Reshaping an Antibody Interface with a HicB Antitoxin

The target is an antitoxin of the HicB family, from a type II toxin-antitoxin system, and the sequence used may represent just one domain. Its site spans a set of strands, the adjoining loops and a helical face. The binder is an antibody Fv whose VH lies mainly over the strands and whose VL reaches the helical face.

Target sequence: MKFTIIIEEGEDGYLLSEVVELSGCRSQAKSYEELIRRTRKAILVYLEAEKPQRLTRFVGIRQIDVEA

Starting Fv: VH: EVQLVESGGGLVQPGGSLRLSCAASGFTISSYEMNWVRQAPGKGLEWVGFIYTFAKKVTTEYSTSVKGRFTISRDNSKNTLYLQMNSLRAEDTAVYYCARIAKGMSFDFWGQGTLVTVSS VL: DIQMTQSPSSLSASVGDRVTITCRASSSVVEVHWYQQKPGKAPKLLIYDTSKLESGVPSRFSGSGSGTDYTLTISSLQPEDFATYYCQQYLGNLFTFGQGTKLEIK

Predicted starting complex, target first:
């Protein structure tokens, strides 16, 4: 089963993740490797409590340029 | 250094409204998830709600005890977090803390709190 | 919703004692954080991510656990450790605190 995560770097240098398909499934870590490990654990714990609900189908993330 | 200073607490009648403020210094409030946590006199800690921005989306959530009555907002130009409390009840009597989220969804900095008393 | 139950609710101990406080979740959680609160003061973060010591916290404090069972240990109790201790977790947009453990010094 695949899950989509969005990763950002916070002001203090910590990496932050949110799992798109699981509302409120968030993790933080100092390194990418640790973040992925924590995110996997968070997903597994979340699924023990709730079945995932997908109201939409993921098709991608894009960045677009806007010229002034 | 990080500081959080709550204000706006006081005595209010049931059904009334009150707005609490939390002035932040030493960090940019919009870069962190901010939470309100309350503590009734002689009781434990109770989470109230949060506000954060992630992937350019602002998200708020509230505990079931306050949802529909309380609203969290912030003014980034003033580096200030707010809690608007409406339809106050006696059970809302508590010291209200603002707190910053960091490491592993822990609260790494807390203000000293502001007391809200809801009494006839 | 996840319930966090601390044991004991209160205890008394002597300076130099080893003290263990437990926190049990109603179902598995990712990690648990620990806070110290002295009378009239705001809570202070002691342990984050189950076992990591927050900066400035004495090394006599330690944390461990996994799944539903987590512990805070004070290896040699000091007079300044008189306080109430709280565990906390986050899952599914909900923060949950344990009910607290009041530690009194004999």
């Amino acid at each position: 089963m695949k899950f989509t995560i969005i990763i950002e770097e916070g002001e203090d240098g910590y990496l932050l993740s949110e799992v798109v398909e699981l509302s409120g499934c968030r993790s933080q870590a100092k390194s990418y490797e640790e973040l992925i490990r924590r995110t996997r654990k968070a997903i597994l714990v979340y699924l023990e409590a709730e079945k995932p609900q997908r109201l939409t189908r993921f098709v991608g993330i894009r960045q677009i340029d806007v010229e002034a | 250094e990080v500081q959080l200073v709550e204000s706006g607490g006081g005595l209010v009648q049931p059904g009334g409204s009150l707005r609490l403020s939390c002035a932040a210094s030493g960090f940019t409030i919009s870069s962190y998830e901010m939470n309100w946590v309350r503590q009734a006199p002689g009781k434990g800690l109770e989470w109230v709600g949060f506000i954060y921005t992630f992937a350019k989306k602002v998200t708020t959530e509230y505990s079931t005890s306050v949802k529909g009555r309380f609203t969290i907002s912030r003014d980034n130009s003033k580096n200030t977090l707010y809690l608007q409390m409406n339809s106050l009840r006696a059970e809302d009597t508590a010291v209200y803390y603002c707190a910053r989220i960091a490491k592993g969804m822990s609260f790494d900095f807390w203000g000293q709190g502001t007391l809200v008393t809801v009494s006839s | 919703d996840i319930q966090m139950t601390q044991s004991p609710s209160s205890l008394s101990a002597s300076v130099g004692d080893r003290v263990t406080i437990t926190c049990r979740a109603s179902s598995s959680v990712v990690e648990v954080h620990w806070y110290q609160q002295k009378p009239g003061k705001a809570p202070k973060l002691l342990i984050y991510d189950t076992s990591k010591l927050e900066s400035g916290v004495p090394s006599r404090f330690s944390g461990s656990g996994s799944g539903t069972d987590y512990t805070l240990t004070i290896s040699s109790l000091q007079p300044e450790d008189f306080a109430t201790y709280y565990c906390q977790q986050y899952l599914g947009n909900l923060f949950t605190f344990g009910q607290g453990t009041k530690l009194e010094i004999k």

Structures and outcomes alike are computed, not measured, with a model's interface score judging each change. Every step modifies the best design so far, called the reference. Numbering runs sequentially along each chain and follows no antibody scheme. Binder residues carry the prefix VH or VL, and unprefixed residues belong to the target.

Step 1 makes the change VH I29→L in CDR-H1, and the result is level with the reference by the score. Neither isomer makes steady contact with the target. Elsewhere, VH K103 stops packing against Y14, at no evident cost. The starting design remains the reference.

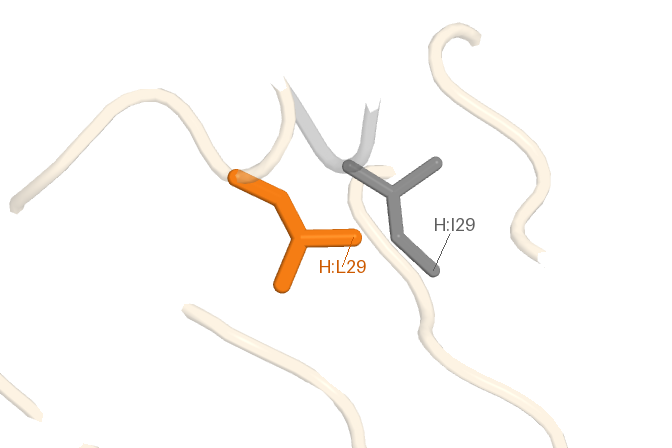
VH I29→L is shown with the old side chain gray and the new one orange; target residues, blue in these close-ups, are too distant to appear. Each close-up shows one of several predicted models, with close polar atoms joined by dashes; the description keeps to bonds found in a majority of the models.

Step 2, VL N93→S in CDR-L3, is inferior by the score and is dropped. The asparagine hydrogen-bonds to S23 in a target loop. The shorter serine lies against G24 and Y46 instead, and VL Y90 loses its packing on G24. The amide probably fits this loop better than a small hydroxyl does.

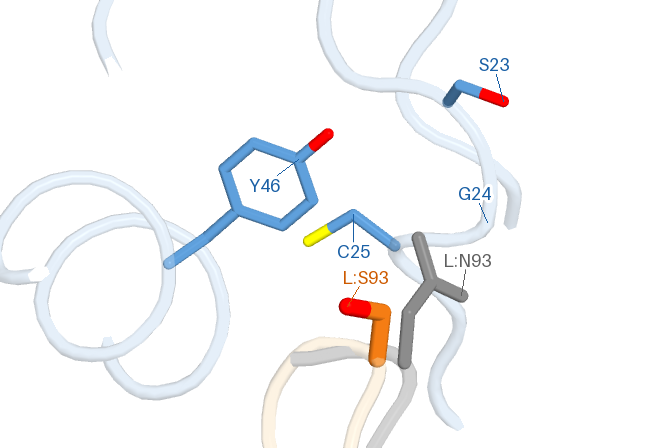
VL N93→S is shown near S23, G24, C25 and Y46, with the old binder laid onto the new pose.

Step 3 tries VL N93→P, which also proves inferior. Proline has no side-chain donor or acceptor and only grazes S23 and G24, while VL Y90 again loses its packing on G24. Both replacements thus give up the same two contacts, which may explain their shared outcome. Asparagine stays.

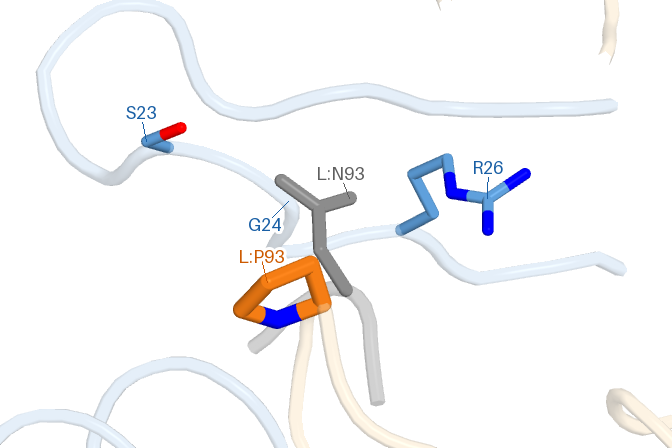
VL N93→P is shown beside S23, G24 and R26.

In step 4, VH T53→I in CDR-H2 ties with the reference and is not adopted. Neither residue engages the target steadily, so the added hydrophobic surface apparently finds nothing there to bury itself against.

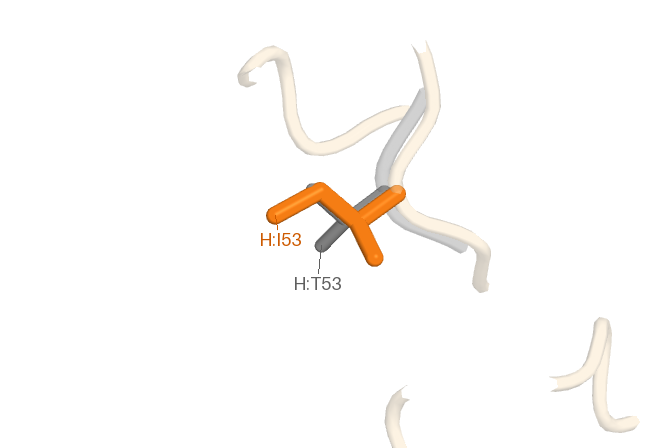
VH T53→I is shown with no target residue near enough to draw.

Step 5 changes its neighbor, VH Y52→F, and the score finds the two designs comparable. Tyrosine hydrogen-bonds to E18 and packs against E18 and R26 on the strands. Phenylalanine loses the E18 contacts but rests on L16 and R26, and VH A55 gains contact with I6. The hydroxyl seems dispensable while the ring remains, though the reference keeps its tyrosine.

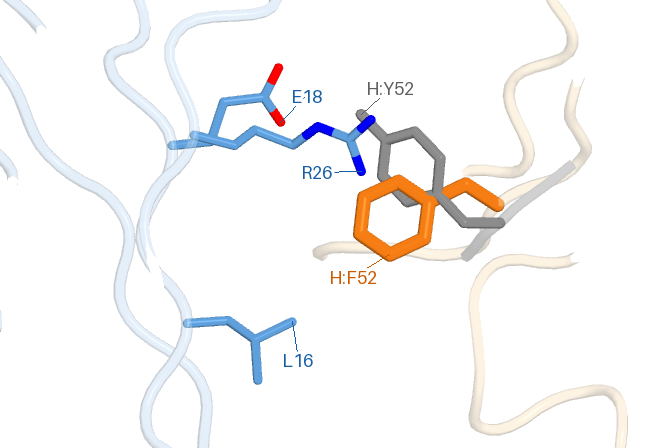
VH Y52→F is shown with L16, E18 and R26.

Step 6 combines VH S31→Q in CDR-H1 with VL G92→I in CDR-L3, for an outcome on a par with the reference. Glutamine keeps the serine's packing on E11 but not its hydrogen bond. Isoleucine packs against Y46, which glycine only skims. The salt bridge from VL E31 to R38 and the bond from VL N93 to S23 both disappear. Gains may offset losses, but the two changes cannot be separated, and neither is kept.

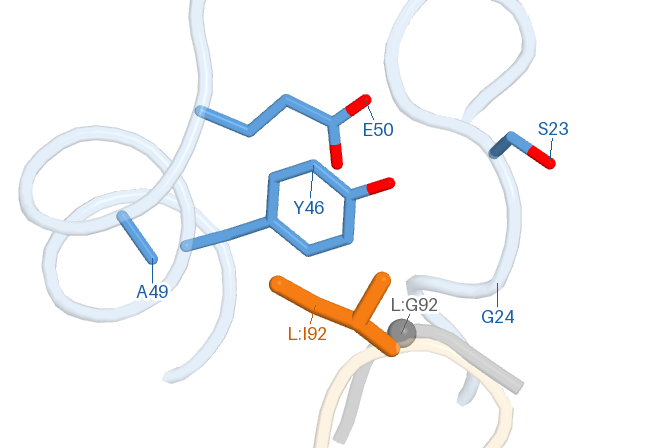
VL G92→I is shown among S23, G24, Y46, A49 and E50.

The framework change VL Y48→F, step 7, is neither superior nor inferior. Neither ring has a steady target contact. Elsewhere, VH T28 gains a hydrogen bond to E11, VL K52 nears the similarly charged R37, and VL E31 loses its salt bridge to R38. The reference stands.

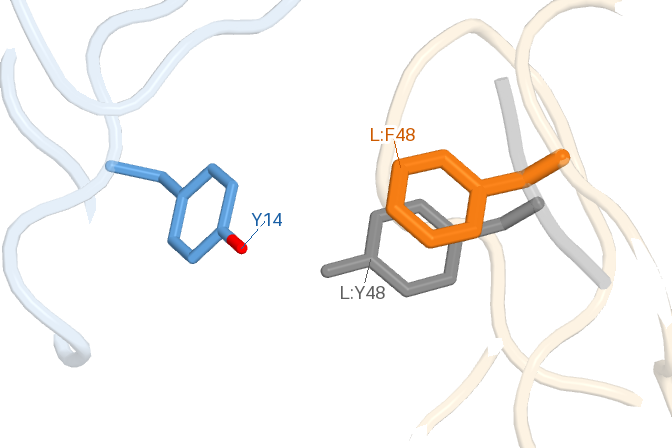
VL Y48→F is shown with Y14.

Step 8, VH I29→V, is again even by the score and is set aside. Valine makes no steady contact either, although VH T28 bonds to E11. Three aliphatic residues perform alike here, as suits a position that does not engage the target.

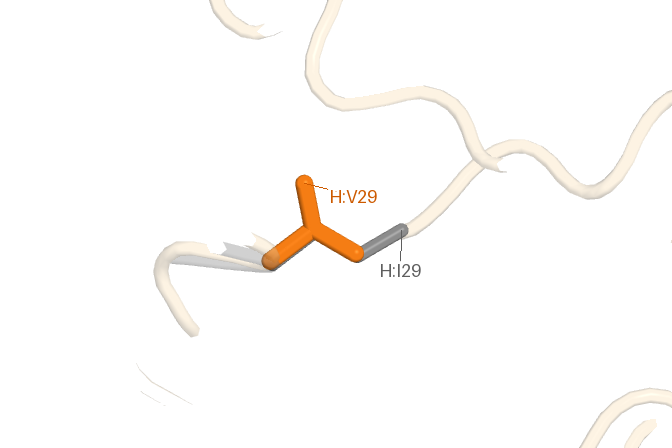
VH I29→V is shown without target residues, none being close enough.

Step 9 pairs VH A102→I with VH M105→L in CDR-H3, and the variant is superior by the score. Alanine only brushes Q28, whereas isoleucine packs against D12 and Y14. Methionine makes glancing contact with R26 and Q28, whereas leucine packs on both. Branched aliphatic groups suit an aromatic ring and the methylene stretches of long polar side chains, so closer packing is a plausible cause. The credit belongs to the pair, and both changes enter the new reference.

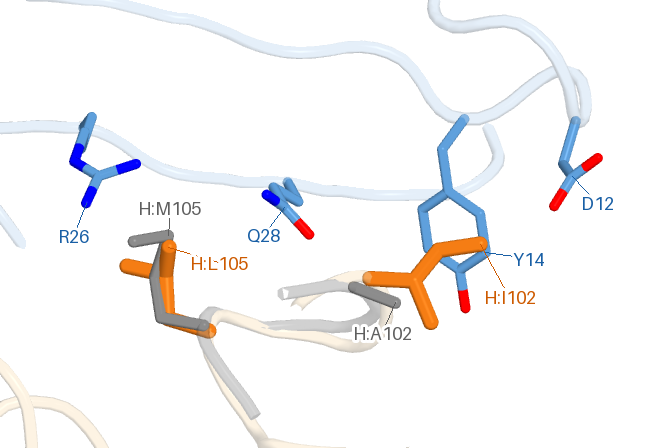
VH A102→I and VH M105→L are shown against D12, Y14, R26 and Q28.

In step 10, VH S31→D together with VH Y52→N is far inferior. The serine's contacts with E11 vanish, as do the tyrosine's with E18 and R26, and neither replacement finds a steady partner. Aspartate may be repelled by E11, and asparagine lacks the broad ring that tyrosine and phenylalanine lay on R26. Either change could be responsible, and both are discarded.

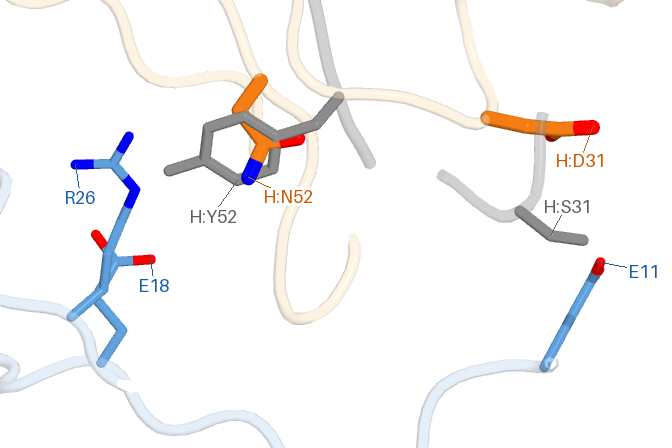
VH Y52→N and VH S31→D are shown with E11, E18 and R26.

Step 11 joins VH Y52→F to VL Y90→F in CDR-L3, giving an inferior design that is not retained. VH F52 behaves as before, trading E18 for L16. VL Y90 packs on G24 and R26 and hydrogen-bonds to both the G24 backbone and R26, but phenylalanine keeps only the R26 packing. VL N93 also exchanges its S23 bond for packing on G24. Since VH Y52→F alone was neutral in an earlier reference, suspicion falls on the missing VL hydroxyl.

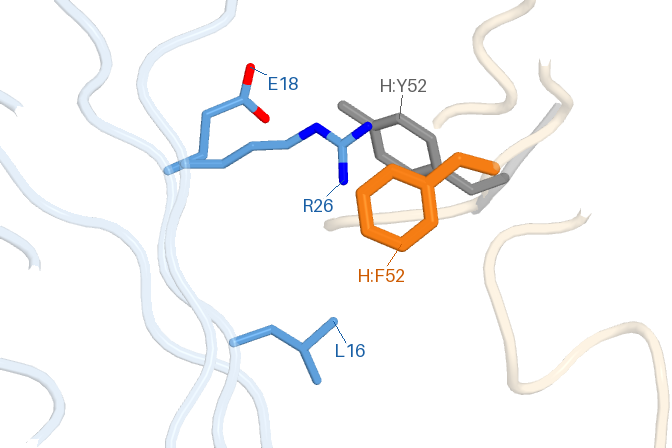
VH Y52→F is shown alongside L16, E18 and R26.

Step 12 introduces VH F50→V and VH F54→R in CDR-H2, and by the score the pair is greatly inferior. In the reference, VH F50 lies at the fringe of R26, while VH F54 covers I6, E8, L16, S17 and E18. The variant cannot be placed on the target with confidence, so its contacts are unknown. Arginine might seem suited to the two glutamates, but it may be a poor cover for the hydrophobic I6 and L16. The valine could also contribute, and both changes are rejected.

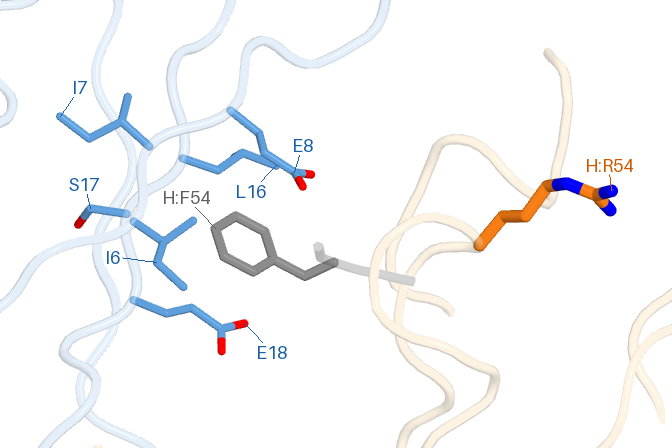
VH F54→R is shown near I6, I7, E8, L16, S17 and E18, with the variant laid onto the earlier design's pose.

Step 13 trims CDR-H3 with VH I101→A, which is superior and becomes the reference. Isoleucine has only marginal contact with Q28, and alanine has no steady contact at all. The differences lie around D12, which gains a salt bridge from VH R100, comes near the like charge of VH D108 and loses the packing of VH I102. The smaller residue may let the loop settle differently, but the contacts give no clear explanation.

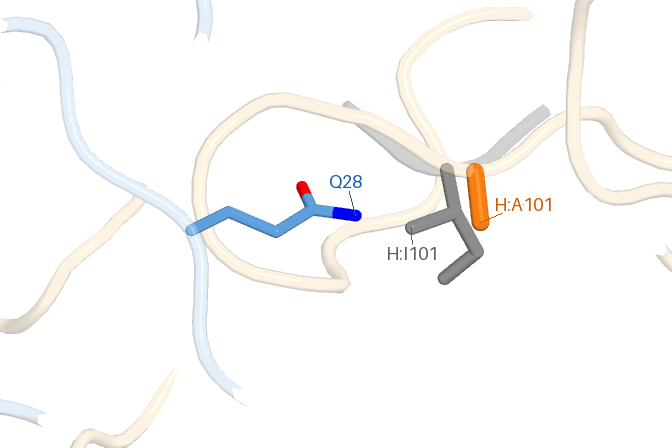
VH I101→A is shown with Q28.

With VH L105→Y, step 14 roughly matches the reference. Leucine packs on R26 and Q28 and makes a backbone hydrogen bond to Q28. Tyrosine preserves the packing and extends it to S27, bonding to that residue's backbone in place of the Q28 bond. VL Y90 loses its packing on G24, and VL N93 gains it. There appears to be room for a ring but no net benefit, so leucine stays.

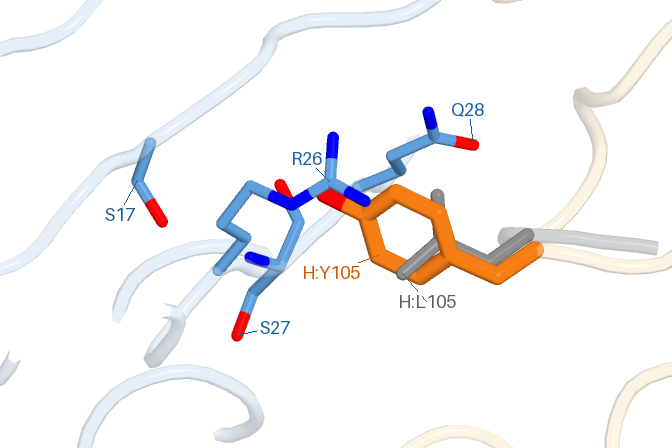
VH L105→Y is shown with S17, R26, S27 and Q28.

Step 15 tests VL Y90→L alone, and the score rates it far inferior. Leucine reproduces none of the tyrosine's contacts with G24 and R26. The bond from VL N93 to S23 and the salt bridge from VH R100 to D12 are lost too, and new packing of VH F50 on R26 does not compensate. Lacking both ring and hydroxyl, leucine seems unable to hold this part of the site, and it is dropped.

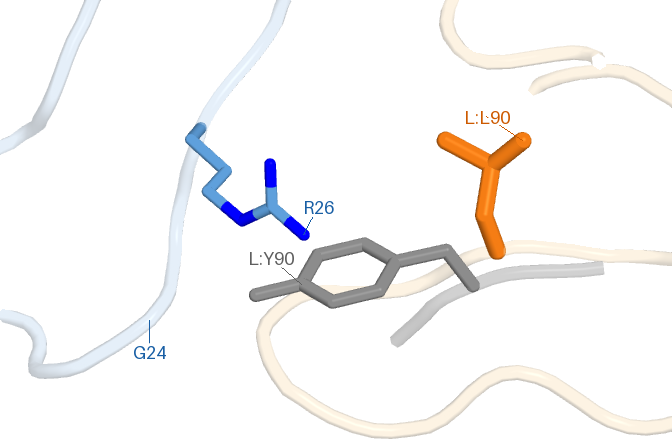
VL Y90→L is shown beside G24 and R26.

Step 16, VL Y90→W, is likewise inferior by a wide margin. Tryptophan packs on R26 but makes neither of the tyrosine's hydrogen bonds and loses contact with G24. Contacts also shift farther away, including loss of the salt bridge from VH R100 to D12. Aromatic character alone appears insufficient: phenylalanine, leucine and tryptophan all lack a hydroxyl to bridge G24 and R26. Tyrosine is kept.

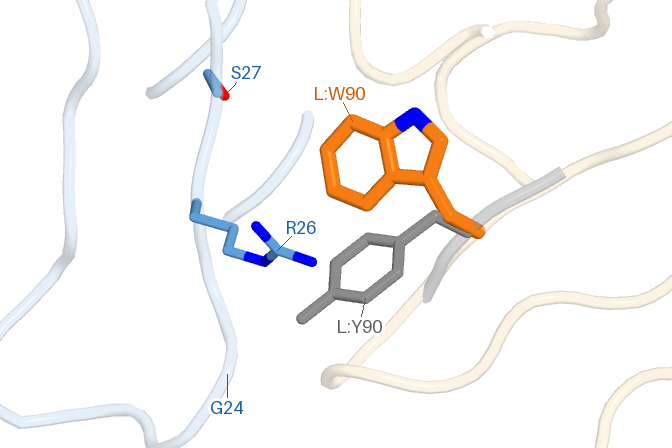
VL Y90→W is shown with G24, R26 and S27.

Step 17 makes the change VH G104→Y in CDR-H3, yielding a superior design. Glycine offers only a backbone hydrogen bond to Q28. Tyrosine retains it, packs against Y14, Q28 and A29 on the strands and E34 and R38 on the helical face, and hydrogen-bonds to E34. VL L91 gains packing on Y46 and VL N93 on G24, while VH K103 loses its backbone bond to Q28 and VL E31 its packing on R38. The ring probably fills vacant space between strands and helix, with its polar tip satisfied by the glutamate. This variant becomes the reference.

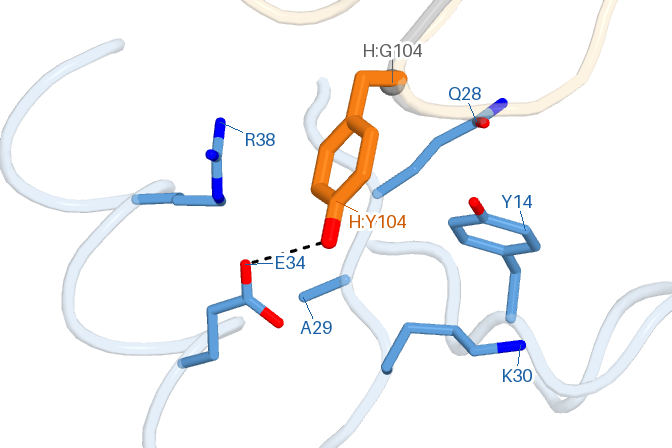
VH G104→Y is shown among Y14, Q28, A29, K30, E34 and R38.

In step 18, VH F54→L combined with VH L105→V is markedly inferior and is discarded. VH L54 still touches I6, E8, L16 and E18 but no longer S17. VH V105 keeps its contacts with Q28 but does not reach R26. VL Y90 loses its bond to the G24 backbone, VL S28 its bond to E48, and VH Y32 its packing on D12. Gains elsewhere, including a salt bridge from VH K57 to E18, do not make up the difference. Smaller side chains may leave the strands less well covered, though the share of each change is unknown.

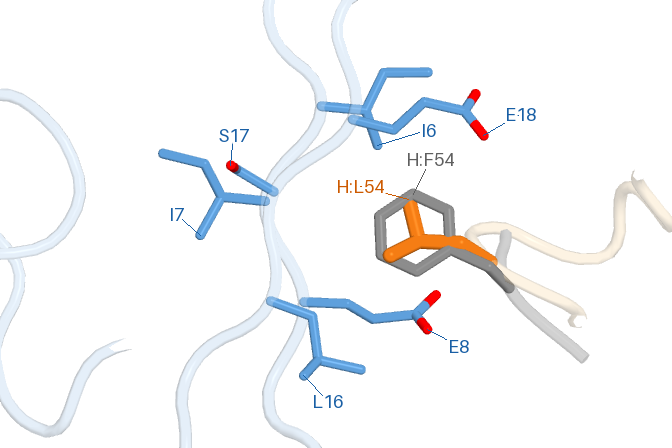
VH F54→L is shown against I6, I7, E8, L16, S17 and E18.

The best design overall is that of step 17, carrying VH I101→A, VH A102→I, VH G104→Y and VH M105→L, all in CDR-H3. It is far superior to the start by the score, and its interface is predicted with confidence.

Final Fv: VH: EVQLVESGGGLVQPGGSLRLSCAASGFTISSYEMNWVRQAPGKGLEWVGFIYTFAKKVTTEYSTSVKGRFTISRDNSKNTLYLQMNSLRAEDTAVYYCARAIKYLSFDFWGQGTLVTVSS VL: DIQMTQSPSSLSASVGDRVTITCRASSSVVEVHWYQQKPGKAPKLLIYDTSKLESGVPSRFSGSGSGTDYTLTISSLQPEDFATYYCQQYLGNLFTFGQGTKLEIK

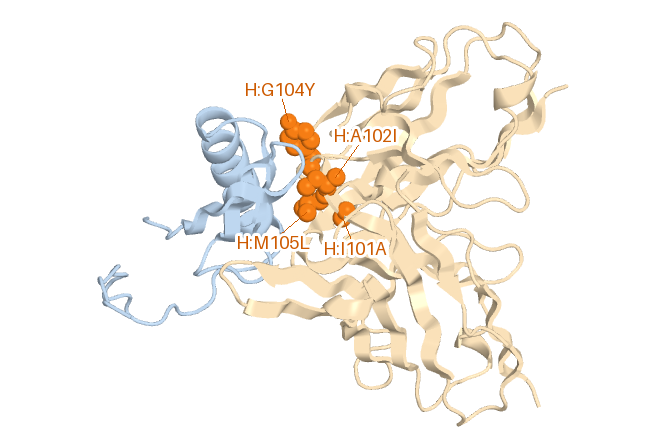
The whole final complex is shown with the target pale blue, the binder pale orange and the side chains that differ from the start as orange spheres.

Against this target, the predictions favor a CDR-H3 that packs closely around Y14, R26 and Q28. That means tyrosine at VH 104 reaching across to E34, a small residue at VH 101, and isoleucine at VH 102 paired with leucine at VH 105, where tyrosine serves about equally well. They also favor tyrosine at VL 90, bonded to G24 and R26, with asparagine at VL 93 beside S23. Either tyrosine or phenylalanine suits VH 52, and phenylalanine at VH 54 covers the patch around I6 and L16, although its replacements were tested only in pairs. The modelled interface also includes salt bridges from VH E33 to R26 and from VL E31 and VL D49 to R38, and packing of VL V30 and VL L91 on V45, none of them tested by a direct change.

The predictions argue against replacing VL Y90 or VL N93 and, on the evidence of paired changes, against giving up the rings at VH 52 and VH 54, shortening VH 105 or placing an acid at VH 31 next to E11. Hydrophobic swaps at positions that do not touch the target, such as VH 29, VH 53 and VL 48, bring no computed gain.